Engineer: A glutamate in a loop of our target lies within reach of the CDR3 loops of both antibody chains. The target is a bacterial polynucleotide kinase PNKP phosphatase domain-containing protein, possibly just one domain of it, with this sequence: MFVVFDLDGTLANCEHRLHHIAMPAHGEADWPEQNWDAFYATVHEDTPISPVQACAAALIDTGHRVEIWTGRSDNCRVATQRWLNDHGLGGLPLIMREGGDRTADYRLKRGWITERGKPDLIFEDRASVVAMWREQGIICAQVAPGDF

The starting binder is this antibody Fv: VH: EVQLQQSGPELVQPGASVKISCKTSGYIFTDFNLHWVKQSHGKSLEWIGGIDPDDGDASYKQSFKDKATLTVDKSSSTAYMELNSLTSEDSAVYYCATVRGKYWGQGTLVTVSA VL: DILLTQSPAILSVSPGERVSFSCRASQSVEINLHWFQQRINGSPRLLIEYASTLLSGIPSRFSGSGSGTDFTLTINSVESEDIADYYCQQKFNQPITFGSGTKLEIK

The two are predicted to dock like this:
């Protein structure tokens, strides 16, 4: 099979660094300055989402084609690659958003089908991207946040 | 198969405008930004700007903001670049490129006769 | 703007030789440095993305290395079809910029 994993909210828990980007703590009218440098500075502190990482490891160990497709900017590609290396996923193809590209995640990932081929299965968390995968006829396991 | 087919060469007078087309096929036009690149005689590749074909939002290198205008026609999967107020310094080959630099048009030679 | 300086301007080698192309950035681009080949009368062709990742269909004699500010493209055994101009490109910051190019010639 050809299986694809999203990164943020799927393989890696990034909640601890979300406060650096346009996310007011209490809905205050705080100045909405986004600090992308600070947001990426602690990528190495992301915790693995262990059940999802175990699925990825099992698929790799059984000889499936596994790739990581993420909406993260490639401005943090080095830090992202280091985190993947540290968690046993460093040998996988890593597809990222080009720096400066403001395209919505679902449109980016739809376009990557043209570059990489059509996946058989995708692990994803974001509802708009999950909806796009299912419109493409691709089986999508939505891992979080769920509408359970 | 992804293809980018550009309009043919242009010979123009100084002060005129020219509009170059880039017709795309073999992929979903709105899924990738499309970029324009200038190559002056004798060397350098120079990024002009890029456009999101879904909403027409364009970004430009500062030196081209008053020179180039990028547009798209979604119905024909075609991108356009208009160059205004042409001078001899605008004589170059102009390329369109998409799918993150993997596919390029054949180039359009613009010659501004002095 | 990030300036990319390529050296030398011309490389002249015999078939089967190893050749290296240098690209130096005016500030760190991490690994967001890409290599293009352009044959005479041709369009640019992407060879390597992210400093070292070879695109599908590119011969394995091509390789790339480096990070930060210093990058190298290597052809481990030059063939006659490799006669071309070679450009580095950074996409770390806009504006996207290209190096001045290195011409490869066969003696």
């Amino acid at each position: 099979m050809f299986v694809v994993f999203d990164l943020d909210g799927t393989l890696a828990n990034c909640e601890h660094r979300l406060h650096h980007i346009a996310m007011p703590a209490h809905g205050e009218a705080d100045w909405p300055e986004q600090n992308w440098d600070a947001f990426y500075a602690t990528v190495h502190e992301d915790t693995p989402i262990s059940p999802v990482q175990a699925c990825a490891a099992a698929l790799i160990d059984t000889g499936h084609r596994v790739e990581i497709w993420t909406g993260r900017s490639d401005n943090c590609r080095v830090a992202t690659q280091r985190w993947l290396n540290d968690h046993g996923l460093g040998g996988l193809p890593l597809i990222m958003r080009e720096g400066g590209d403001r395209t919505a995640d679902y449109r980016l990932k739809r376009g990557w089908i043209t570059e990489r081929g059509k996946p058989d299965l995708i692990f994803e968390d974001r509802a708009s991207v999950v909806a796009m995968w299912r419109e493409q006829g691709i089986i999508c396991a939505q891992v979080a946040p769920g509408d359970f | 198969e992804v293809q980018l087919q550009q309009s043919g060469p242009e010979l123009v007078q100084p002060g005129a405008s020219v509009k170059i087309s880039c017709k795309t096929s073999g992929y979903i036009f709105t899924d990738f930004n499309l970029h324009w690149v200038k190559q002056s005689h004798g060397k350098s590749l120079e990024w002009i700007g890029g456009i999101d074909p879904d909403d027409g939002d364009a970004s430009y290198k500062q030196s081209f903001k008053d020179k180039a205008t990028l547009t798209v026609d979604k119905s024909s999967s075609t991108a356009y670049m208009e160059l205004n107020s042409l001078t001899s310094e605008d004589s170059a080959v102009y390329y369109c490129a998409t799918v993150r630099g993997k596919y390029w048009g054949q180039g359009t030679l613009v010659t501004v006769s002095a | 703007d990030i300036l990319l300086t390529q050296s030398p301007a011309i490389l002249s080698v015999s078939p089967g030789e190893r050749v290296s192309f240098s690209c130096r950035a005016s500030q760190s681009v991490e690994i967001n440095l890409h290599w293009f080949q352009q044959r005479i009368n041709g369009s640019p062709r992407l060879l390597i993305e992210y400093a070292s990742t070879l695109l599908s269909g590119i011969p394995s004699r091509f390789s790339g290395s480096g990070s930060g500010t210093d990058f190298t493209l290597t052809i481990n055994s030059v063939e006659s079809e490799d006669i071309a101009d070679y450009y580095c490109q950074q996409k770390f910051n806009q504006p996207i910029t290209f190096g001045s190019g290195t011409k490869l010639e066969i003696k």

How do they meet?

Analyst: Every structure and outcome here is computed, and none is measured. Numbering runs sequentially along each chain. Antibody residues carry VH or VL, and unmarked residues are the target's.

That glutamate is Glu98, which forms a salt bridge with VL Lys91. VH covers a helix bearing Arg107, Arg110, Gly111 and Glu115, while VL meets the patch of Asp74, Asn75, Arg77 and Val78.

Engineer: The first trial combines VH p.Thr30Gln, VL p.Asn32Tyr and VL p.Tyr50Glu. What happens?

Analyst: It is predicted to bind far more weakly, and no reliable complex emerges. In the start, the VH Thr30 backbone hydrogen-bonds to Arg107, while VL Asn32 and VL Tyr50 both hydrogen-bond to Asp74. A glutamate could repel that aspartate, though the substitutions can't be judged separately. The start remains the current lead.

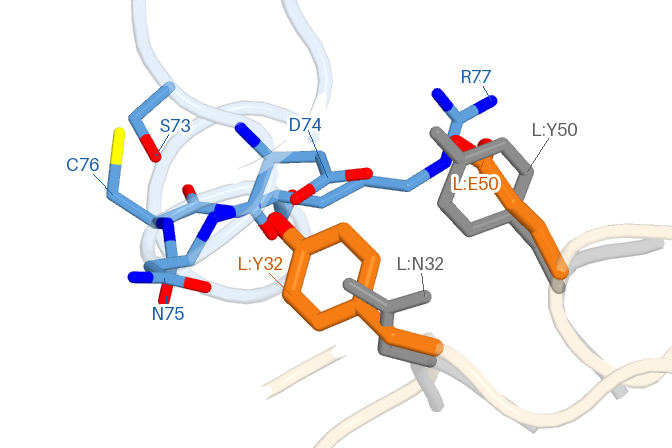
VL p.Asn32Tyr and p.Tyr50Glu, overlaid on the starting pose near Asp74 and Arg77, with old side chains gray, new ones orange and target residues blue. Throughout, dashed lines are the polar contacts of just the one model drawn; the discussion ignores those that don't recur across predictions.

Engineer: What about VH p.Asn33Asp with VL p.Phe92Leu?

Analyst: The pair underperforms badly in silico, with no dependable pose. In the lead, VH Asn33 grazes Asp101 and Thr103, and VL Phe92 rests against Asn75. Placing a negative charge beside Asp101 is a plausible cause.

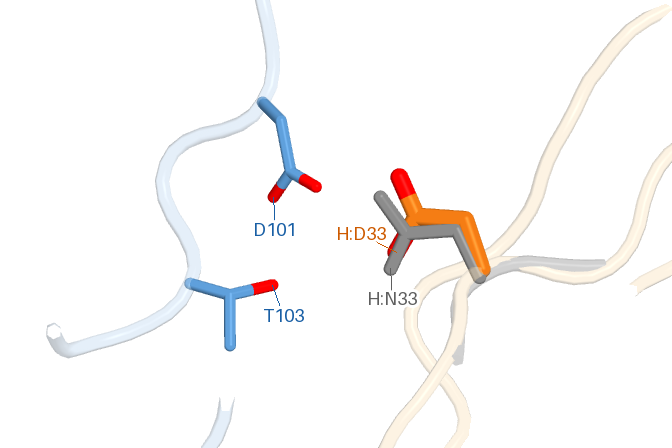
VH p.Asn33Asp beside Asp101 and Thr103.

Engineer: And VH p.Tyr27Asn with VH p.Asp31Tyr?

Analyst: That is expected to reduce affinity sharply, and the antibody finds no clear placement. VH Tyr27 only brushes Thr114, but VH Asp31 lies against Gly111 and forms a salt bridge with Arg110. Tyrosine cannot supply that charge, which may be the greater loss.

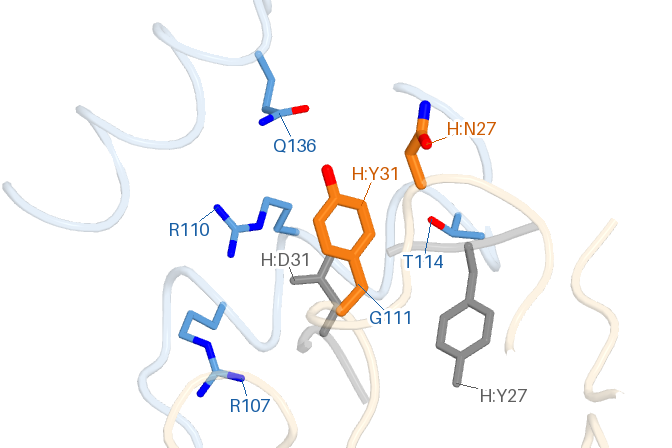
VH p.Asp31Tyr and p.Tyr27Asn near Arg107, Arg110 and Thr114.

Engineer: How do VH p.Val99Thr and VL p.Lys91Leu fare?

Analyst: Together they are computed to be favorable, and the variant becomes the current lead. VH residue 99 moves its contact from Glu115 to Glu98, and VL Leu91 lies against Glu98 where the lysine made a salt bridge. VH Asn33 gains a hydrogen bond to Thr103. VH Arg100 loses its salt bridge with Glu115 but bonds to Glu98 through its backbone. The new hydrogen bonds may outweigh the lost charge pairs.

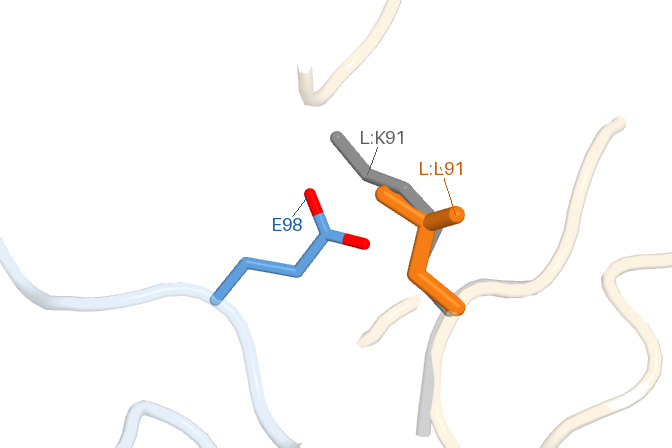
VL p.Lys91Leu beside Glu98.

Engineer: What does VL p.Ile31Val do alone?

Analyst: It is predicted to bind more tightly, so the valine is carried forward. Both side chains nestle against Arg77 and Val78, so the contacts don't explain the gain. Valine keeps the branched, nonpolar shape with one less carbon and may simply fit more easily.

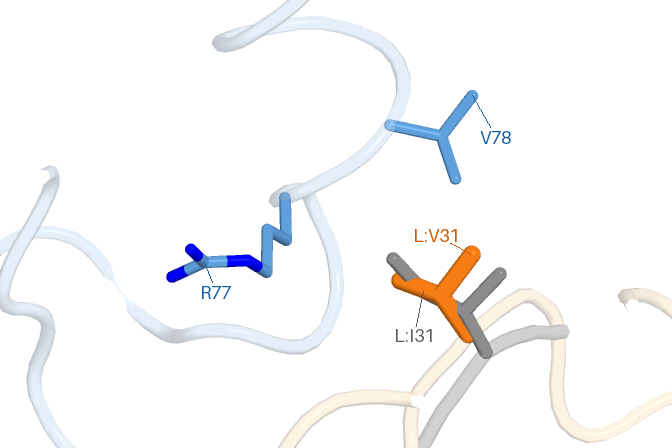
VL p.Ile31Val beside Arg77 and Val78.

Engineer: Next come VH p.Asp57Tyr, VL p.Tyr50Pro and VL p.Phe92Tyr.

Analyst: This set is computed to be strongly unfavorable and yields no trustworthy complex. In the lead, VH Asp57 pairs with Arg102, VL Tyr50 bonds to Asp74 and leans on Arg77, and VL Phe92 touches Asn75. The variant removes both the acid and the hydroxyl behind those polar contacts, and proline could also distort its loop.

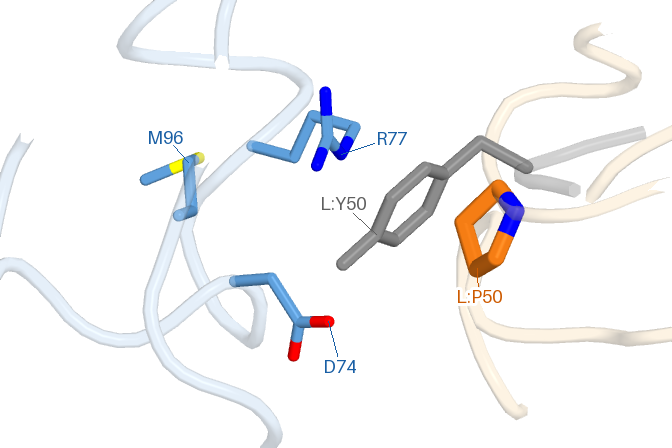
VL p.Tyr50Pro near Asp74, Arg77 and Met96.

Engineer: What of VH p.Phe32Leu, VH p.Tyr103Phe and VL p.Phe92Leu?

Analyst: They underperform the current lead in silico. VH Leu32 still meets Gly111, Thr114 and Glu115, VH Phe103 settles against Thr114, and VL Leu92 moves from Asn75 to Arg77. The whole pose shifts. Despite some new contacts, it loses the hydrogen bonds from VH Thr30 to Arg107 and from VH Asn33 to Asp101, and brings VH Asp52 near the like-charged Asp101. Even conservative substitutions seem able to unsettle distant contacts.

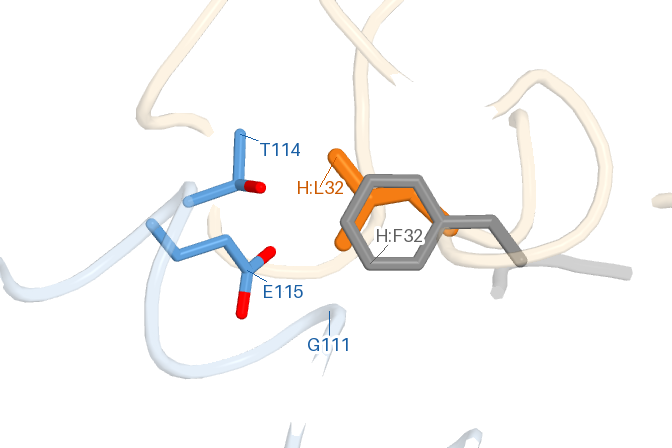
VH p.Phe32Leu beside Gly111, Thr114 and Glu115.

Engineer: And VH p.Asp52Glu by itself?

Analyst: Predicted affinity is essentially unchanged, so the lead keeps its aspartate. The longer glutamate gives up the salt bridge with Arg107, instead lying along Arg102 and hydrogen-bonding to its backbone, close to the negative Asp101. VH Asp31 also picks up contact with Arg107. The gains and costs appear to cancel.

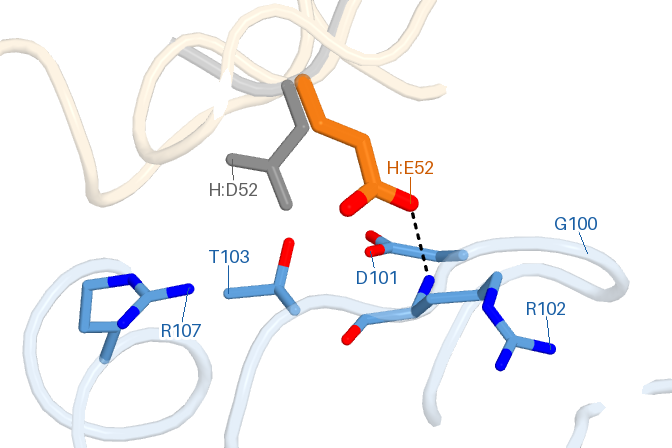
VH p.Asp52Glu among Asp101, Arg102 and Arg107.

Engineer: How about VH p.Phe32Ile with VL p.Tyr50Glu?

Analyst: Predicted binding is much weaker, with no settled pose. VH Phe32 normally covers Gly111, Thr114 and Glu115. Glycine leaves an open patch on a helix that a flat ring can cover, and branched isoleucine may do so less well. The VL glutamate again threatens to repel Asp74.

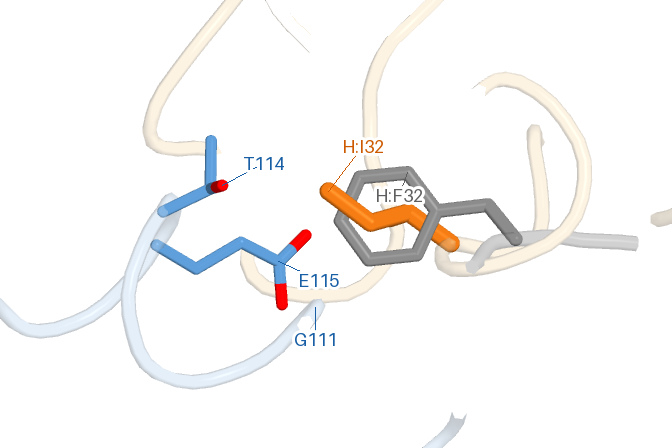
VH p.Phe32Ile near Gly111, Thr114 and Glu115.

Engineer: Suppose VL p.Tyr50Glu comes with VH p.Phe32Asn instead.

Analyst: A large drop in affinity is expected here too, and the complex is again uncertain. Small, polar asparagine offers the helix little nonpolar surface, and the tyrosine that serves Asp74 and Arg77 is gone. Because these trials share the glutamate, they reveal little about VH position 32 alone.

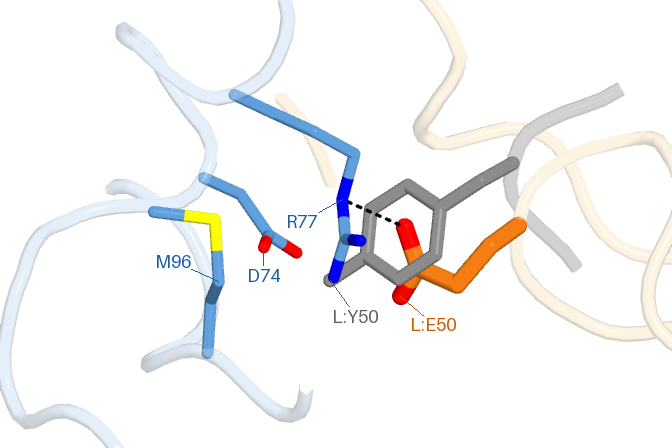
VL p.Tyr50Glu near Asp74, Arg77 and Met96.

Engineer: What happens with VH p.Ile28Asp, VH p.Phe32Lys and VH p.Asp57Glu?

Analyst: The trio is computed to be highly unfavorable, without a credible pose. In the lead, VH Ile28 lies against Arg110, VH Phe32 covers the helix, and VH Asp57 pairs with Arg102. The new charges look complementary to Arg110 and Glu115, but they replace nonpolar contacts, and burying charge is costly. That may explain the result.

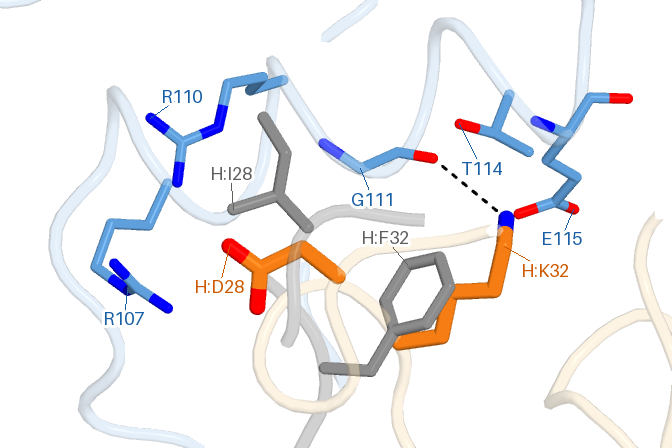
VH p.Phe32Lys and p.Ile28Asp near Arg110, Gly111 and Glu115.

Engineer: Consider VH p.Asp54Phe, VL p.Leu91Tyr and VL p.Phe92Leu.

Analyst: This combination outperforms the current lead in silico and replaces it. VH Phe54 stays against Arg107 without the aspartate's salt bridge, and VH Asp52 loses its bridge to that arginine too. An aromatic ring suits arginine's flat, charged end, which may compensate. VL Tyr91 keeps contact with Glu98 and adds a hydrogen bond to the Gly99 backbone, while VL Leu92 still touches Asn75. Elsewhere, VH His35 gains a hydrogen bond to Glu98 and VH Asp31 reaches Arg107.

No single substitution can take the credit. VL Leu92 also appears in earlier losing variants, so its effect may depend on its partners.

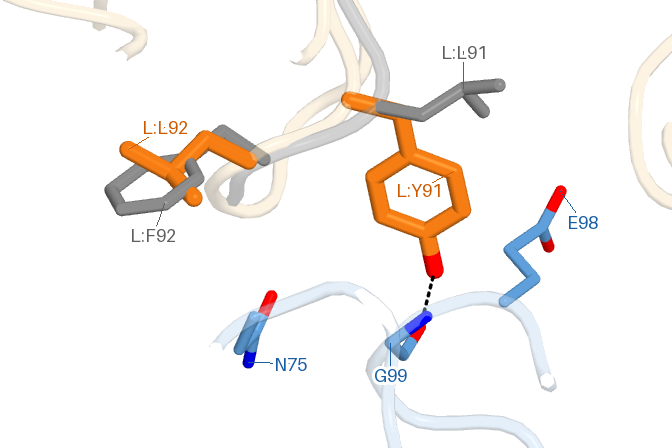
VL p.Leu91Tyr and p.Phe92Leu near Asn75, Glu98 and Gly99.

Engineer: From there, what do VH p.Phe54His, VH p.Asp55Ser and VH p.Thr99His do?

Analyst: They are expected to reduce affinity greatly. VH His54 still meets Arg107, but VH Ser55 makes no lasting contact, whereas the aspartate pairs with Arg102 despite sitting near Asp30. VH residue 99 goes from grazing Glu98 and Asp101 to grazing Gly111. The hydrogen bonds from VH Asn33 to Asp101 and from VH His35 to Glu98 vanish, so a weaker hold on this loop is a likely reason.

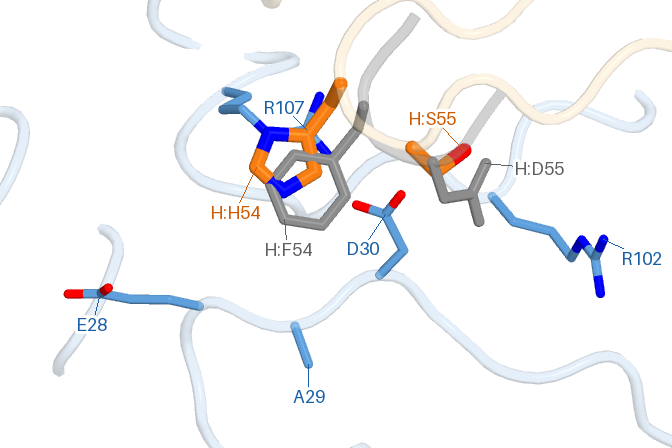
VH p.Phe54His and p.Asp55Ser near Asp30, Arg102 and Arg107.

Engineer: And VH p.Ile28Thr with VH p.Asp31Ser?

Analyst: That variant is predicted to bind far more weakly and has no well-defined placement. Both original residues contact Arg110, the isoleucine through its nonpolar surface and the aspartate through a salt bridge. With small serine faring poorly like bulky tyrosine, the missing charge is a reasonable suspect, although neither is tested alone.

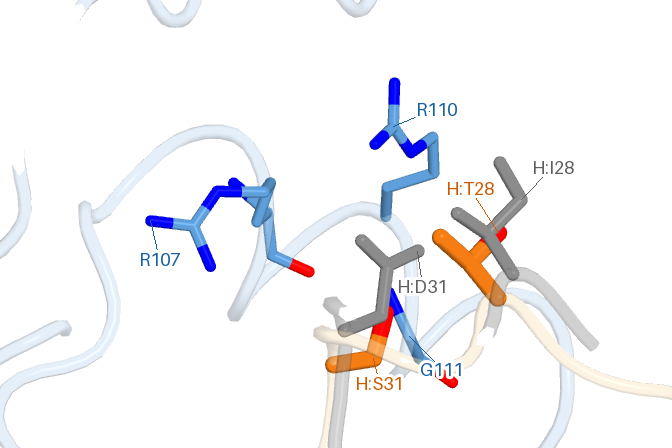
VH p.Asp31Ser and p.Ile28Thr, overlaid on the lead's pose near Arg107, Arg110 and Gly111.

Engineer: What about VH p.Phe32Leu, VH p.Thr99Phe and VH p.Tyr103Phe?

Analyst: In silico they underperform by a wide margin. VH Leu32 and VH Phe103 keep their helix contacts and add Thr114, while VH Phe99 presses against Glu98. But the pose shifts: VH Arg100 leaves Glu98 for the Met96 backbone, VH Asp31 leaves Arg107, and VH Asp52 approaches Asp101. VH Asn33 gains a bond to Glu98, apparently too little to compensate. The bulky ring at VH position 99 may crowd its neighbor away.

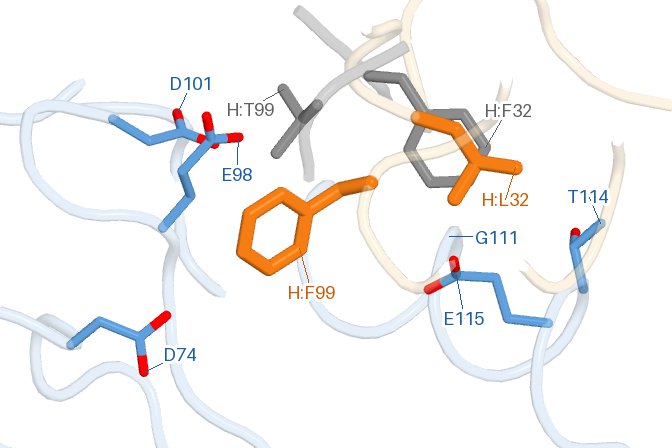
VH p.Phe32Leu and p.Thr99Phe near Glu98, Gly111 and Glu115.

Engineer: How do VH p.Ile28Tyr, VH p.Asp31Trp and VL p.Tyr50Trp fare?

Analyst: The computed effect is severely unfavorable, and no convincing complex forms. The VH substitutions put large rings where isoleucine and aspartate fit against Arg110, removing the salt bridge. The VL tryptophan stays aromatic but lacks the hydroxyl that can bond to Asp74. Crowding and lost polar contacts could both contribute.

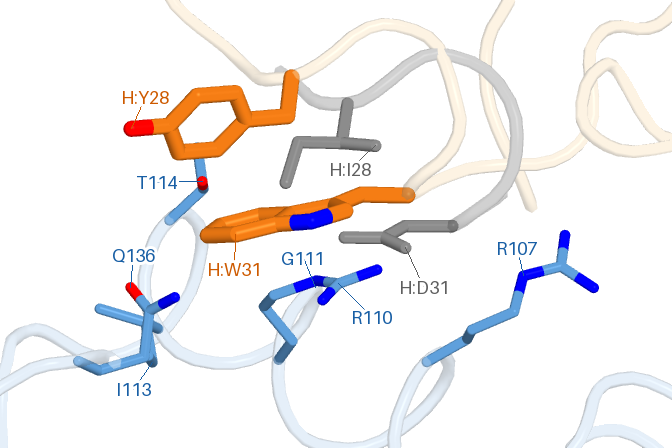
VH p.Asp31Trp and p.Ile28Tyr near Arg107, Arg110 and Gly111.

Engineer: And VH p.Phe32Val with VL p.Tyr50Ser?

Analyst: Much weaker binding is predicted, again with an unresolved pose. Valine offers less surface to Gly111 and Glu115. Serine keeps a hydroxyl, but is probably too short to reach Asp74 or lie against Arg77 as tyrosine does.

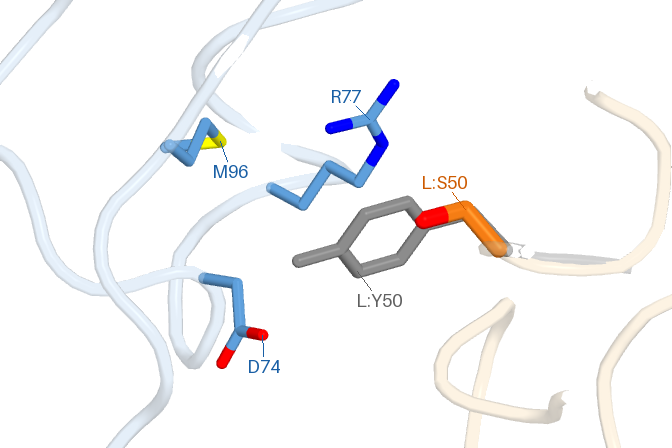
VL p.Tyr50Ser, overlaid on the lead's pose near Asp74, Arg77 and Met96.

Engineer: Which design comes out best overall?

Analyst: The one carrying VH p.Asp54Phe, VH p.Val99Thr, VL p.Ile31Val, VL p.Lys91Tyr and VL p.Phe92Leu. It is predicted to bind far more tightly than the start, with a confidently modelled interface. Its sequence is: VH: EVQLQQSGPELVQPGASVKISCKTSGYIFTDFNLHWVKQSHGKSLEWIGGIDPFDGDASYKQSFKDKATLTVDKSSSTAYMELNSLTSEDSAVYYCATTRGKYWGQGTLVTVSA VL: DILLTQSPAILSVSPGERVSFSCRASQSVEVNLHWFQQRINGSPRLLIEYASTLLSGIPSRFSGSGSGTDFTLTINSVESEDIADYYCQQYLNQPITFGSGTKLEIK

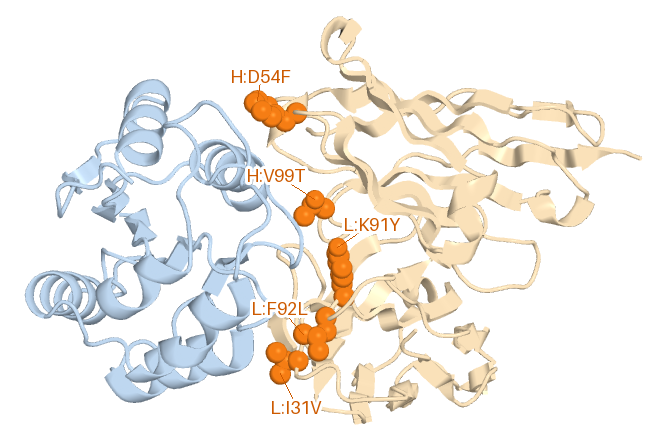
The whole final complex, with the target pale blue, the binder pale orange and side chains that differ from the start as orange spheres.

Engineer: So what does this target want from a binder?

Analyst: On the helix, the predictions favor an acid at VH Asp31 and a nonpolar side chain at VH Ile28 for Arg110, with aromatic rings at VH Phe32 over Gly111 and VH Phe54 against Arg107. VH Arg100 supplies a positive charge for Glu115.

Along the Glu98 loop, they favor hydrogen-bonding groups at VH Asn33, VH His35 and VL Tyr91, a small residue at VH Thr99, and acids at VH positions 52, 55 and 57 for Arg102. Around Asp74, they favor VL Asn32 and VL Tyr50 as hydrogen-bond partners, with compact VL Val31 against Arg77 and Val78.

They argue against adding acids at VH position 33 or VL position 50, enlarging VH Thr99, or replacing VH Asp31, VH Phe32 or VL Tyr50. Those cautions all come from combined substitutions, and the only gain traced to a single residue is the valine at VL position 31.